The site on this lipocalin-like domain-containing protein from Hymenobacter posed a problem of mixed chemistry. Its strands and loops placed greasy side chains close to acidic and basic ones, so a binder had to cover hydrophobic surface while accommodating nearby charges. All structures and effects on binding described here were computed and have not been tested experimentally.

Target sequence: MKPTLLLRLAAIALLGACTKQDTPPDDRNLLIGKDWMRSGGTITSNGTVKDVYADLSPCDQDDFLRFEEADRLLYDEGLSRCNPATPQTLEGTWFLAEEGRLLNIDIGSGLRGERQITELTESRLSLSYTSAGKLYVLSFTRR

Starting binder, a 67-residue miniprotein: QDDDDDDDDTDAGLLRRYVRIYRERKGLSAAEVDLADVYDYYSSGDRSAEARRIVLKFIALGLPPDQ

This is the structural model for those sequences.
């Protein structure tokens, strides 16, 4: 009654089918060591889509995330800061859950959240989450 | 002199301040606050360009405010 589970374990561990997996590998290697620049975002509510990237001030559009070993996360203000009282870099933490499907980020000061990874390639990262019935989609491009 | 709470002058501190002001004006608990609603509040009537920028910055990151 459980041949499917055994087949999946065997396919994953040693006898995995040649190229049956189109999904990217588990995602630490793709995330780590890159500057992930903001490149887009939307909020969908009641069928209405709002573009939350296009309305950012230019000095917020150049912000980026950097994921490092030992669960270290950097949030960096980029080339310009709108507010000079904001540190150039905030240090926080990150981890993956559900076999890399979920990304947890925390940049300190209670600014934290769990996001679903909806796209991750060598150059693109897309995250989504739902809050109060609204769908948030947030996009980053590797610099 | 520093109250050291969530009210420093960094963008993160200002976010917490603007979210707290919104929450109090709407009579909401911290758990009831959603950043898109906060953004809409500060965007209508041009209540504060600074609040609008800061809420939008953190919406675009997808980080909720400190609750």
């Amino acid at each position: 009654m459980k041949p499917t589970l055994l087949l999946r374990l065997a396919a994953i561990a040693l006898l995995g089918a040649c190229t049956k997996q189109d999904t990217p590998p588990d995602d630490r290697n793709l995330l780590i060591g890159k500057d992930w620049m903001r490149s887009g975002g939307t909020i969908t509510s009641n069928g209405t889509v709002k573009d939350v990237y296009a309305d950012l001030s230019p000095c917020d559009q150049d912000d980026f995330l950097r994921f490092e070993e030992a669960d270290r996360l950097l949030y960096d203000e980029g080339l310009s800061r709108c507010n000079p009282a904001t540190p150039q870099t905030l240090e926080g933490t990150w981890f993956l859950a559900e076999e890399g499907r979920l990304l947890n980020i925390d940049i300190g000061s209670g600014l934290r959240g769990e996001r679903q990874i909806t796209e991750l390639t060598e150059s693109r990262l897309s995250l989504s989450y739902t809050s109060a019935g609204k769908l948030y989609v947030l996009s980053f491009t590797r610099r | 002199q520093d109250d050291d709470d969530d009210d420093d002058d960094t963008d993160a501190g200002l976010l917490r301040r603007y979210v707290r002001i919104y929450r109090e004006r709407k009579g909401l608990s911290a758990a009831e606050v959603d950043l898109a609603d906060v953004y809409d509040y500060y965007s209508s009537g041009d209540r504060s360009a600074e609040a609008r920028r800061i809420v939008l910055k953190f919406i675009a990151l997808g980080l909720p405010p400190d609750q």

## Round 1: position 58

Changing binder phenylalanine 58 to glutamate was flagged as a predicted affinity loss. In the fourth helix, Phe58 had rested against target Leu111, whereas glutamate only grazed Gly110 and Leu111. A carboxylate was probably a poor partner for that hydrocarbon surface. The starting design remained the current lead.

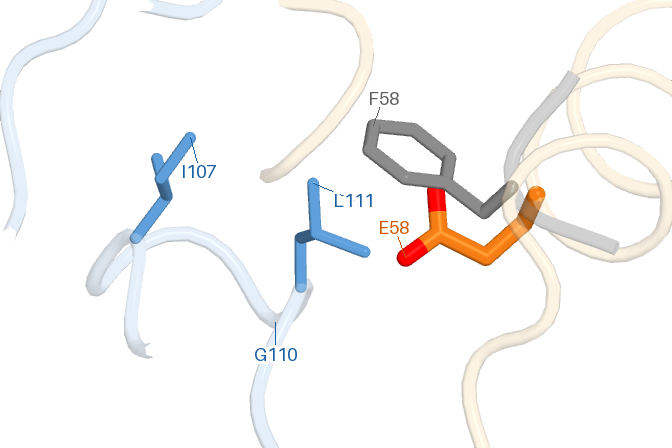
Phenylalanine 58 to glutamate near target Gly110 and Leu111, with the old side chain gray, the new one orange and target residues blue. Only one of the repeated predictions is pictured each time, with dashes for its possible hydrogen bonds; the text counts only contacts that most of the models share.

## Round 2: position 65

With proline 65 changed to arginine, the binder's predicted hold on the target was essentially unchanged. This tail proline had only skimmed target Gly110 and Leu111. Arginine made a backbone hydrogen bond with Gly110 and lay against target Arg112, but the neighboring positive charges may have offset those gains. Proline stayed.

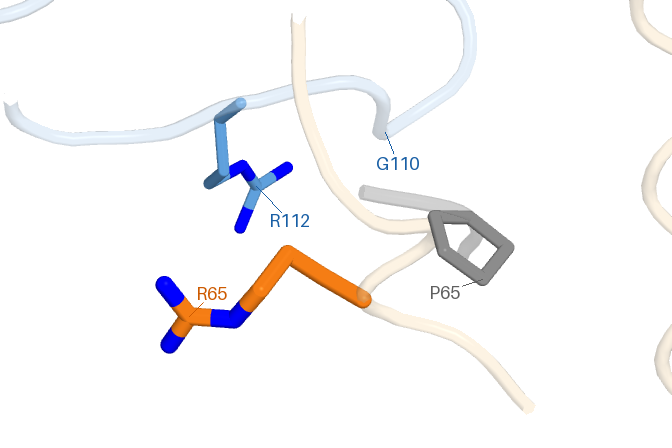
Proline 65 to arginine beside target Gly110 and Arg112.

## Round 3: positions 9 and 62

In the variant with aspartate 9 to proline and glycine 62 to phenylalanine, predicted recognition of the target improved over the current lead. Loop residue 9 kept its backbone hydrogen bond to target Asn83 and added contact with Ala85. Just past the fourth helix, Phe62 kept glycine's backbone bond to target Arg115 and spread its ring over Ile105, Ile107, Leu111 and Arg112. Either added nonpolar contact could have helped, and both substitutions were carried forward.

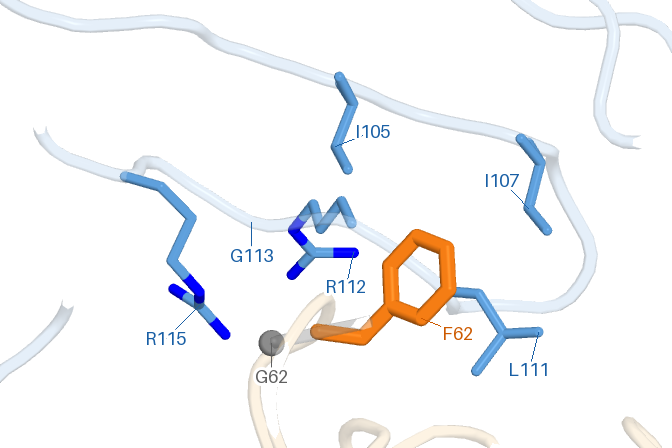
Glycine 62 to phenylalanine among target Ile105, Ile107, Leu111, Arg112 and Arg115.

## Round 4: positions 2 and 61

After aspartate 2 to glutamate and leucine 61 to methionine, predicted binding remained comparable. Residue 2, in the first helix, made no lasting contact in either form. At the end of the fourth helix, methionine kept leucine's contacts with target Tyr75, Ile105 and Leu138 and also reached Leu65 and Phe140, without evident benefit. Neither substitution was kept.

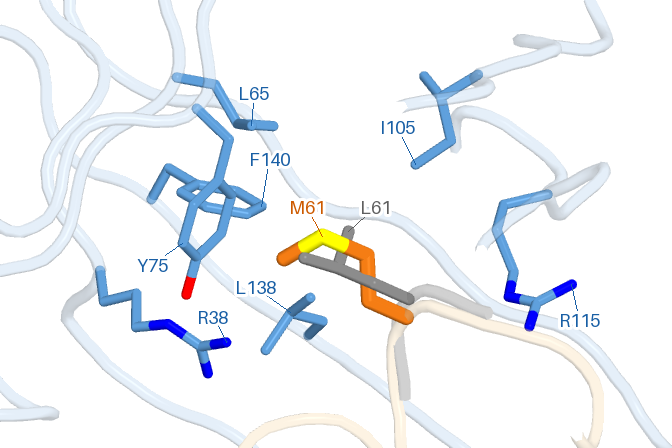
Leucine 61 to methionine near target Leu65, Tyr75, Ile105, Leu138 and Phe140.

## Round 5: positions 46 and 62

With aspartate 46 to glycine and phenylalanine 62 to glycine, the modeled interaction was undermined. Loop residue 46 stayed clear of the target. Gly62 retained the backbone bond to target Arg115 but gave up the ring's hydrophobic contacts. That loss may have mattered, though so might added flexibility at 46. The current lead stood.

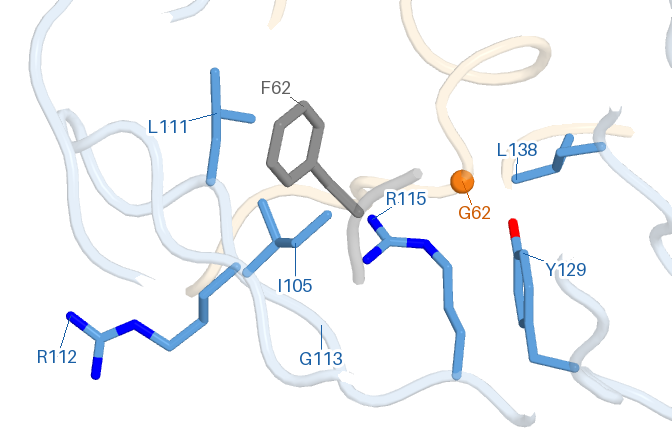
Phenylalanine 62 to glycine near target Ile105, Leu111, Arg112 and Arg115.

## Round 6: position 61

Leucine 61 to methionine, on its own, was flagged as probably neutral for predicted affinity. Methionine preserved leucine's contacts and added target Phe140. The two nonpolar side chains appeared interchangeable in this setting, and leucine stayed.

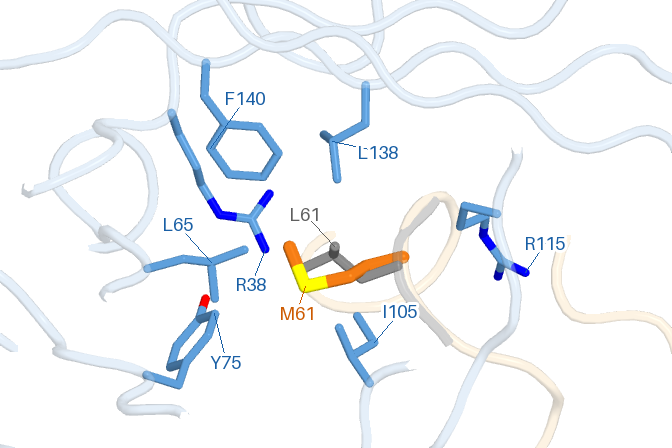
Leucine 61 to methionine near target Tyr75, Ile105, Leu138 and Phe140.

## Round 7: positions 60 and 61

In the variant with alanine 60 to leucine and leucine 61 to arginine, the predicted hold was far weaker. In the fourth helix, Leu60 touched more of the target, including Val52 and Leu56, and its backbone bond moved from target Arg115 to Arg38. Arg61 lost target Ile105 and Leu138 and brought a positive charge near Arg38. Repulsion in a largely greasy pocket was a plausible cause, as was the extra bulk at 60. Both were dropped.

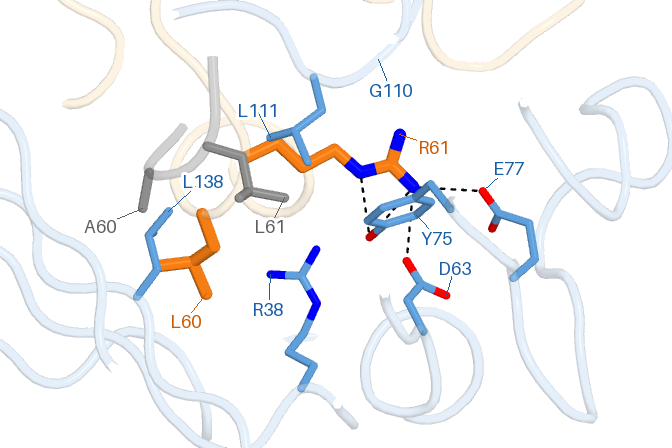
Alanine 60 to leucine and leucine 61 to arginine near target Arg38, Tyr75, Leu111 and Leu138.

## Round 8: positions 56 and 59

Leucine 56 to tyrosine with isoleucine 59 to tyrosine gave poorer predicted recognition than the current lead. Both lay in the fourth helix. Binder Leu56 had nestled against target Val52, Asp55 and Leu56, but tyrosine kept only Asp55. Tyr59 added target Val52 to isoleucine's partners, Ile43 and Tyr136. The rings may have fitted less well than compact aliphatic groups, and neither was retained.

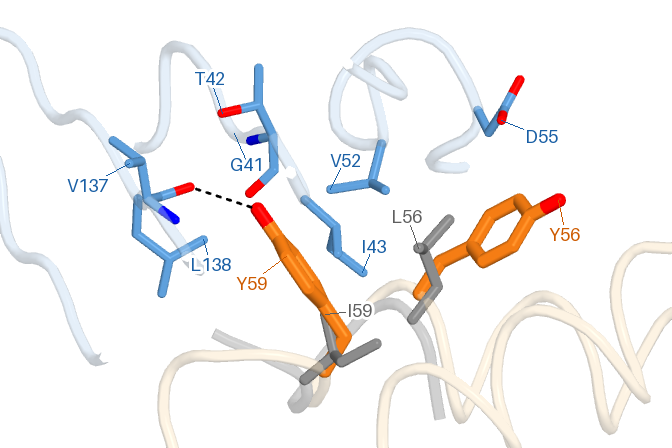
Leucine 56 to tyrosine and isoleucine 59 to tyrosine near target Ile43, Val52 and Asp55.

## Round 9: position 38

After valine 38 to alanine, predicted binding stayed about level. Neither side chain at this position in the binder's third helix engaged the target persistently, consistent with the lack of effect. Valine stayed.

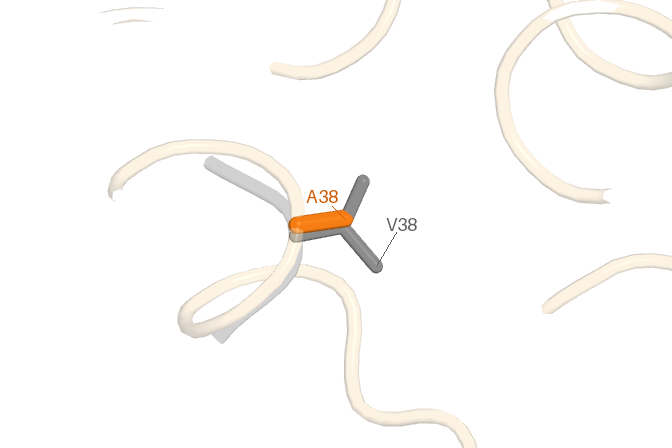
Valine 38 to alanine, with no target residue close enough to draw.

## Round 10: positions 53 and 62

With arginine 53 to leucine and phenylalanine 62 to histidine, the modeled interaction was severely undermined. From the fourth helix, Arg53 had formed a salt bridge with target Asp60 and touched Ser57 and Cys82; leucine merely brushed Asp55 and Ser57. His62 left the hydrophobic patch and hydrogen-bonded to target Tyr129. The costs of the lost ion pair and lost ring contacts could not be separated. The current lead was kept.

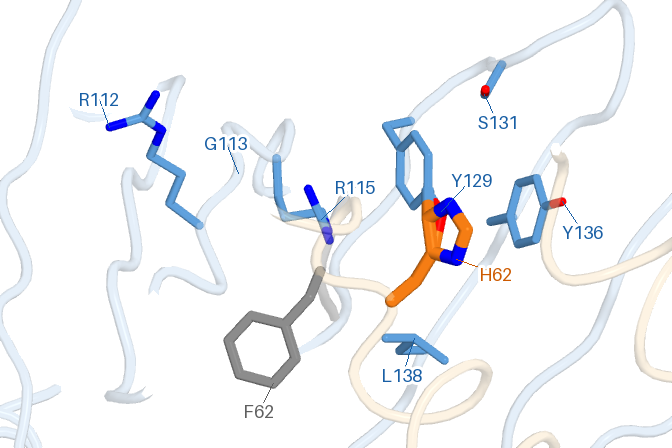
Phenylalanine 62 to histidine near target Arg112, Arg115 and Tyr129.

## Round 11: position 57

Lysine 57 to valine was flagged as a large predicted affinity loss. At this fourth-helix position, valine kept the backbone bond to target Arg38 and contact with Asp60 and Tyr75, but could not replace lysine's salt bridges to Asp60 and Glu77. This lone substitution strongly suggested that the acidic cluster needed a positive partner. Lysine stayed.

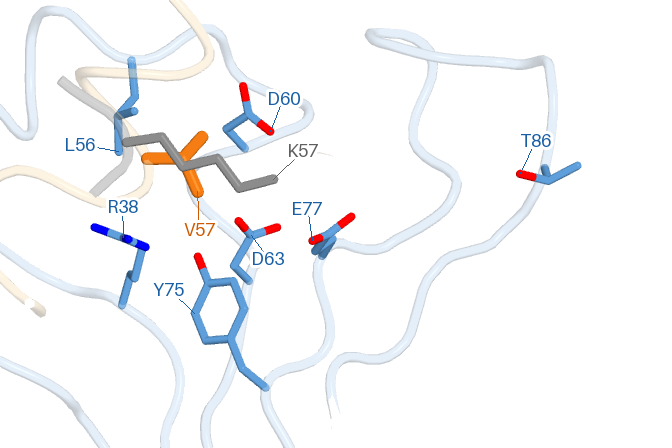
Lysine 57 to valine near target Arg38, Asp60, Tyr75 and Glu77.

## Round 12: positions 61 and 62

In the variant with leucine 61 to glycine and phenylalanine 62 to asparagine, the predicted hold was weaker. Both positions lost their backbone bonds to target Arg115 and their hydrophobic contacts. Gly61 only grazed target Leu138, and Asn62 only Arg115 and Tyr129, probably leaving the greasy surface poorly covered. The pair was discarded.

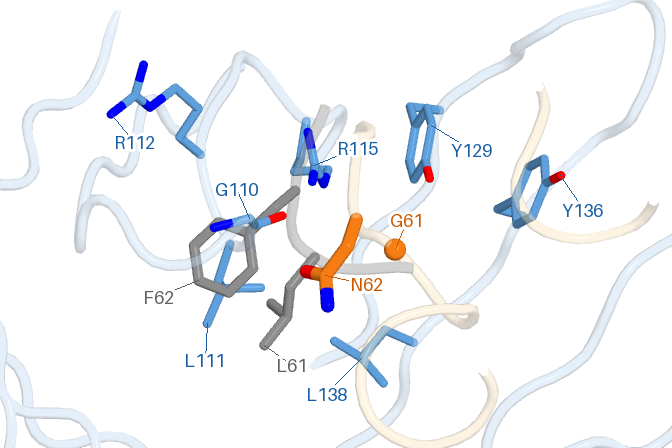
Leucine 61 to glycine and phenylalanine 62 to asparagine near target Arg115, Tyr129 and Leu138.

## Round 13: positions 14 and 15

With leucine 14 to glycine and leucine 15 to lysine, predicted recognition fell below that of the current lead. These second-helix leucines had lightly touched target Asn83 and Leu111, respectively, and their replacements made no lasting contact. Such small losses hardly explained the result; the helix or its packing within the binder may have suffered. Both leucines stayed.

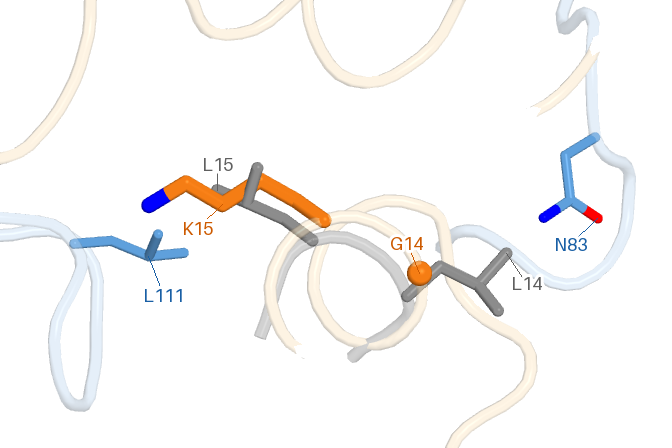
Leucine 14 to glycine and leucine 15 to lysine near target Asn83 and Leu111.

## Round 14: positions 60 and 61

After alanine 60 to threonine and leucine 61 to glycine, predicted binding deteriorated. Thr60 gained target Val52 but lost the backbone bond to Arg115. Gly61 again gave up leucine's close contacts, and binder Phe62 slipped off target Ile105 and Ile107. An emptied pocket could explain this, although threonine and glycine also both favor helices less. Neither was kept.

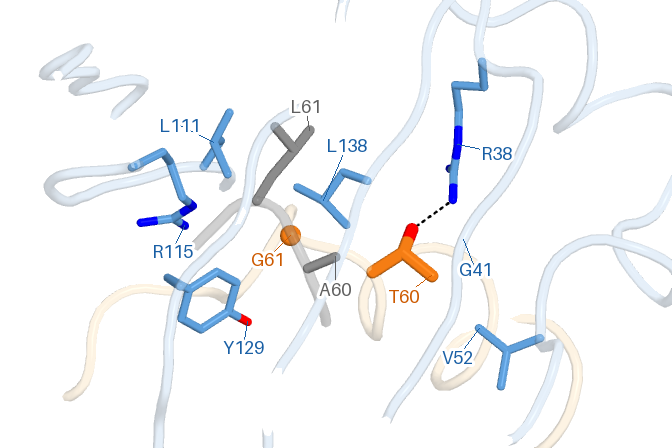
Alanine 60 to threonine and leucine 61 to glycine near target Val52, Arg115 and Leu138.

## Round 15: positions 62 and 64

With phenylalanine 62 to glycine and proline 64 to glutamate, the modeled interaction was reinforced. Gly62 shed the ring's contacts but kept its backbone bond to target Arg115. In the tail, Pro64 had made no lasting contact, whereas Glu64 formed a salt bridge with Arg115 and a backbone hydrogen bond with target Arg112. Glutamate offered both a complementary charge and the amide hydrogen that proline lacks. The contrast with round 5 pointed toward Glu64 without isolating it. This variant became the current lead.

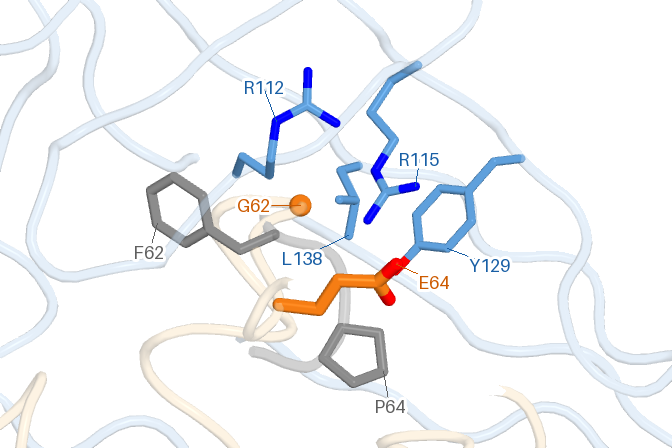
Phenylalanine 62 to glycine and proline 64 to glutamate near target Arg112 and Arg115.

## Round 16: position 61

Leucine 61 to methionine was flagged in this background as a predicted affinity gain. Leucine now lay against target Arg38, Leu65 and Tyr75; methionine kept these and reached Asp63 and Phe140. Binder Phe58 and Leu63 also gained contact with Tyr75. The substitution had been neutral beside Phe62 and Pro64, so the altered tail may have let the longer, flexible side chain settle better. It was carried forward.

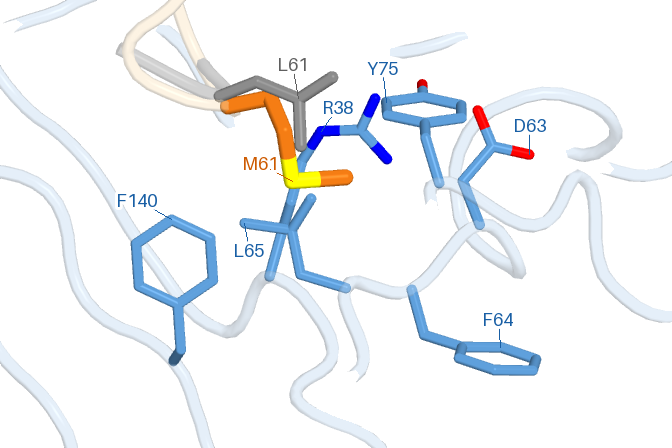
Leucine 61 to methionine among target Arg38, Asp63, Leu65, Tyr75 and Phe140.

## What the predictions favored

The best design came from round 16 and was predicted to bind far better than the start, with a confidently modeled interface. It carried Pro9, Met61 and Glu64, with position 62 back at glycine.

Final binder: QDDDDDDDPTDAGLLRRYVRIYRERKGLSAAEVDLADVYDYYSSGDRSAEARRIVLKFIAMGLEPDQ

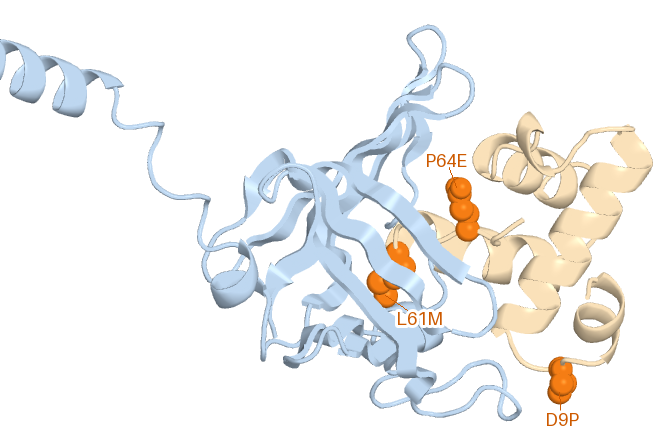
The final complex, with the target pale blue, the binder pale orange and side chains that differ from the start as orange spheres.

The predictions favored an interface centered on the binder's fourth helix and tail, with matched charges around a nonpolar center. The clearest preferences were for Lys57, facing target Asp60, Asp63 and Glu77, and hydrophobic Phe58, against target Leu111. Position 61 suited a flexible nonpolar side chain, with methionine preferred only alongside Gly62 and Glu64.

Paired substitutions gave more tentative support to positive Arg53, aliphatic Leu56 and Ile59, small Ala60, acidic Glu64 opposite target Arg115, Pro9 and the leucines at 14 and 15. Position 62 accepted phenylalanine or glycine depending on context. Binder Leu63 on the hydrophobic strands and the salt bridges from binder Asp34, Asp37 and Asp40 to target Lys134 and Lys50 were present at start and finish but never varied.

The models argued against removing the positive charges at 53 and 57, putting charge at 58 or 61, emptying position 61, or placing histidine or asparagine at 62. Extra contacts alone did not reliably improve predicted binding.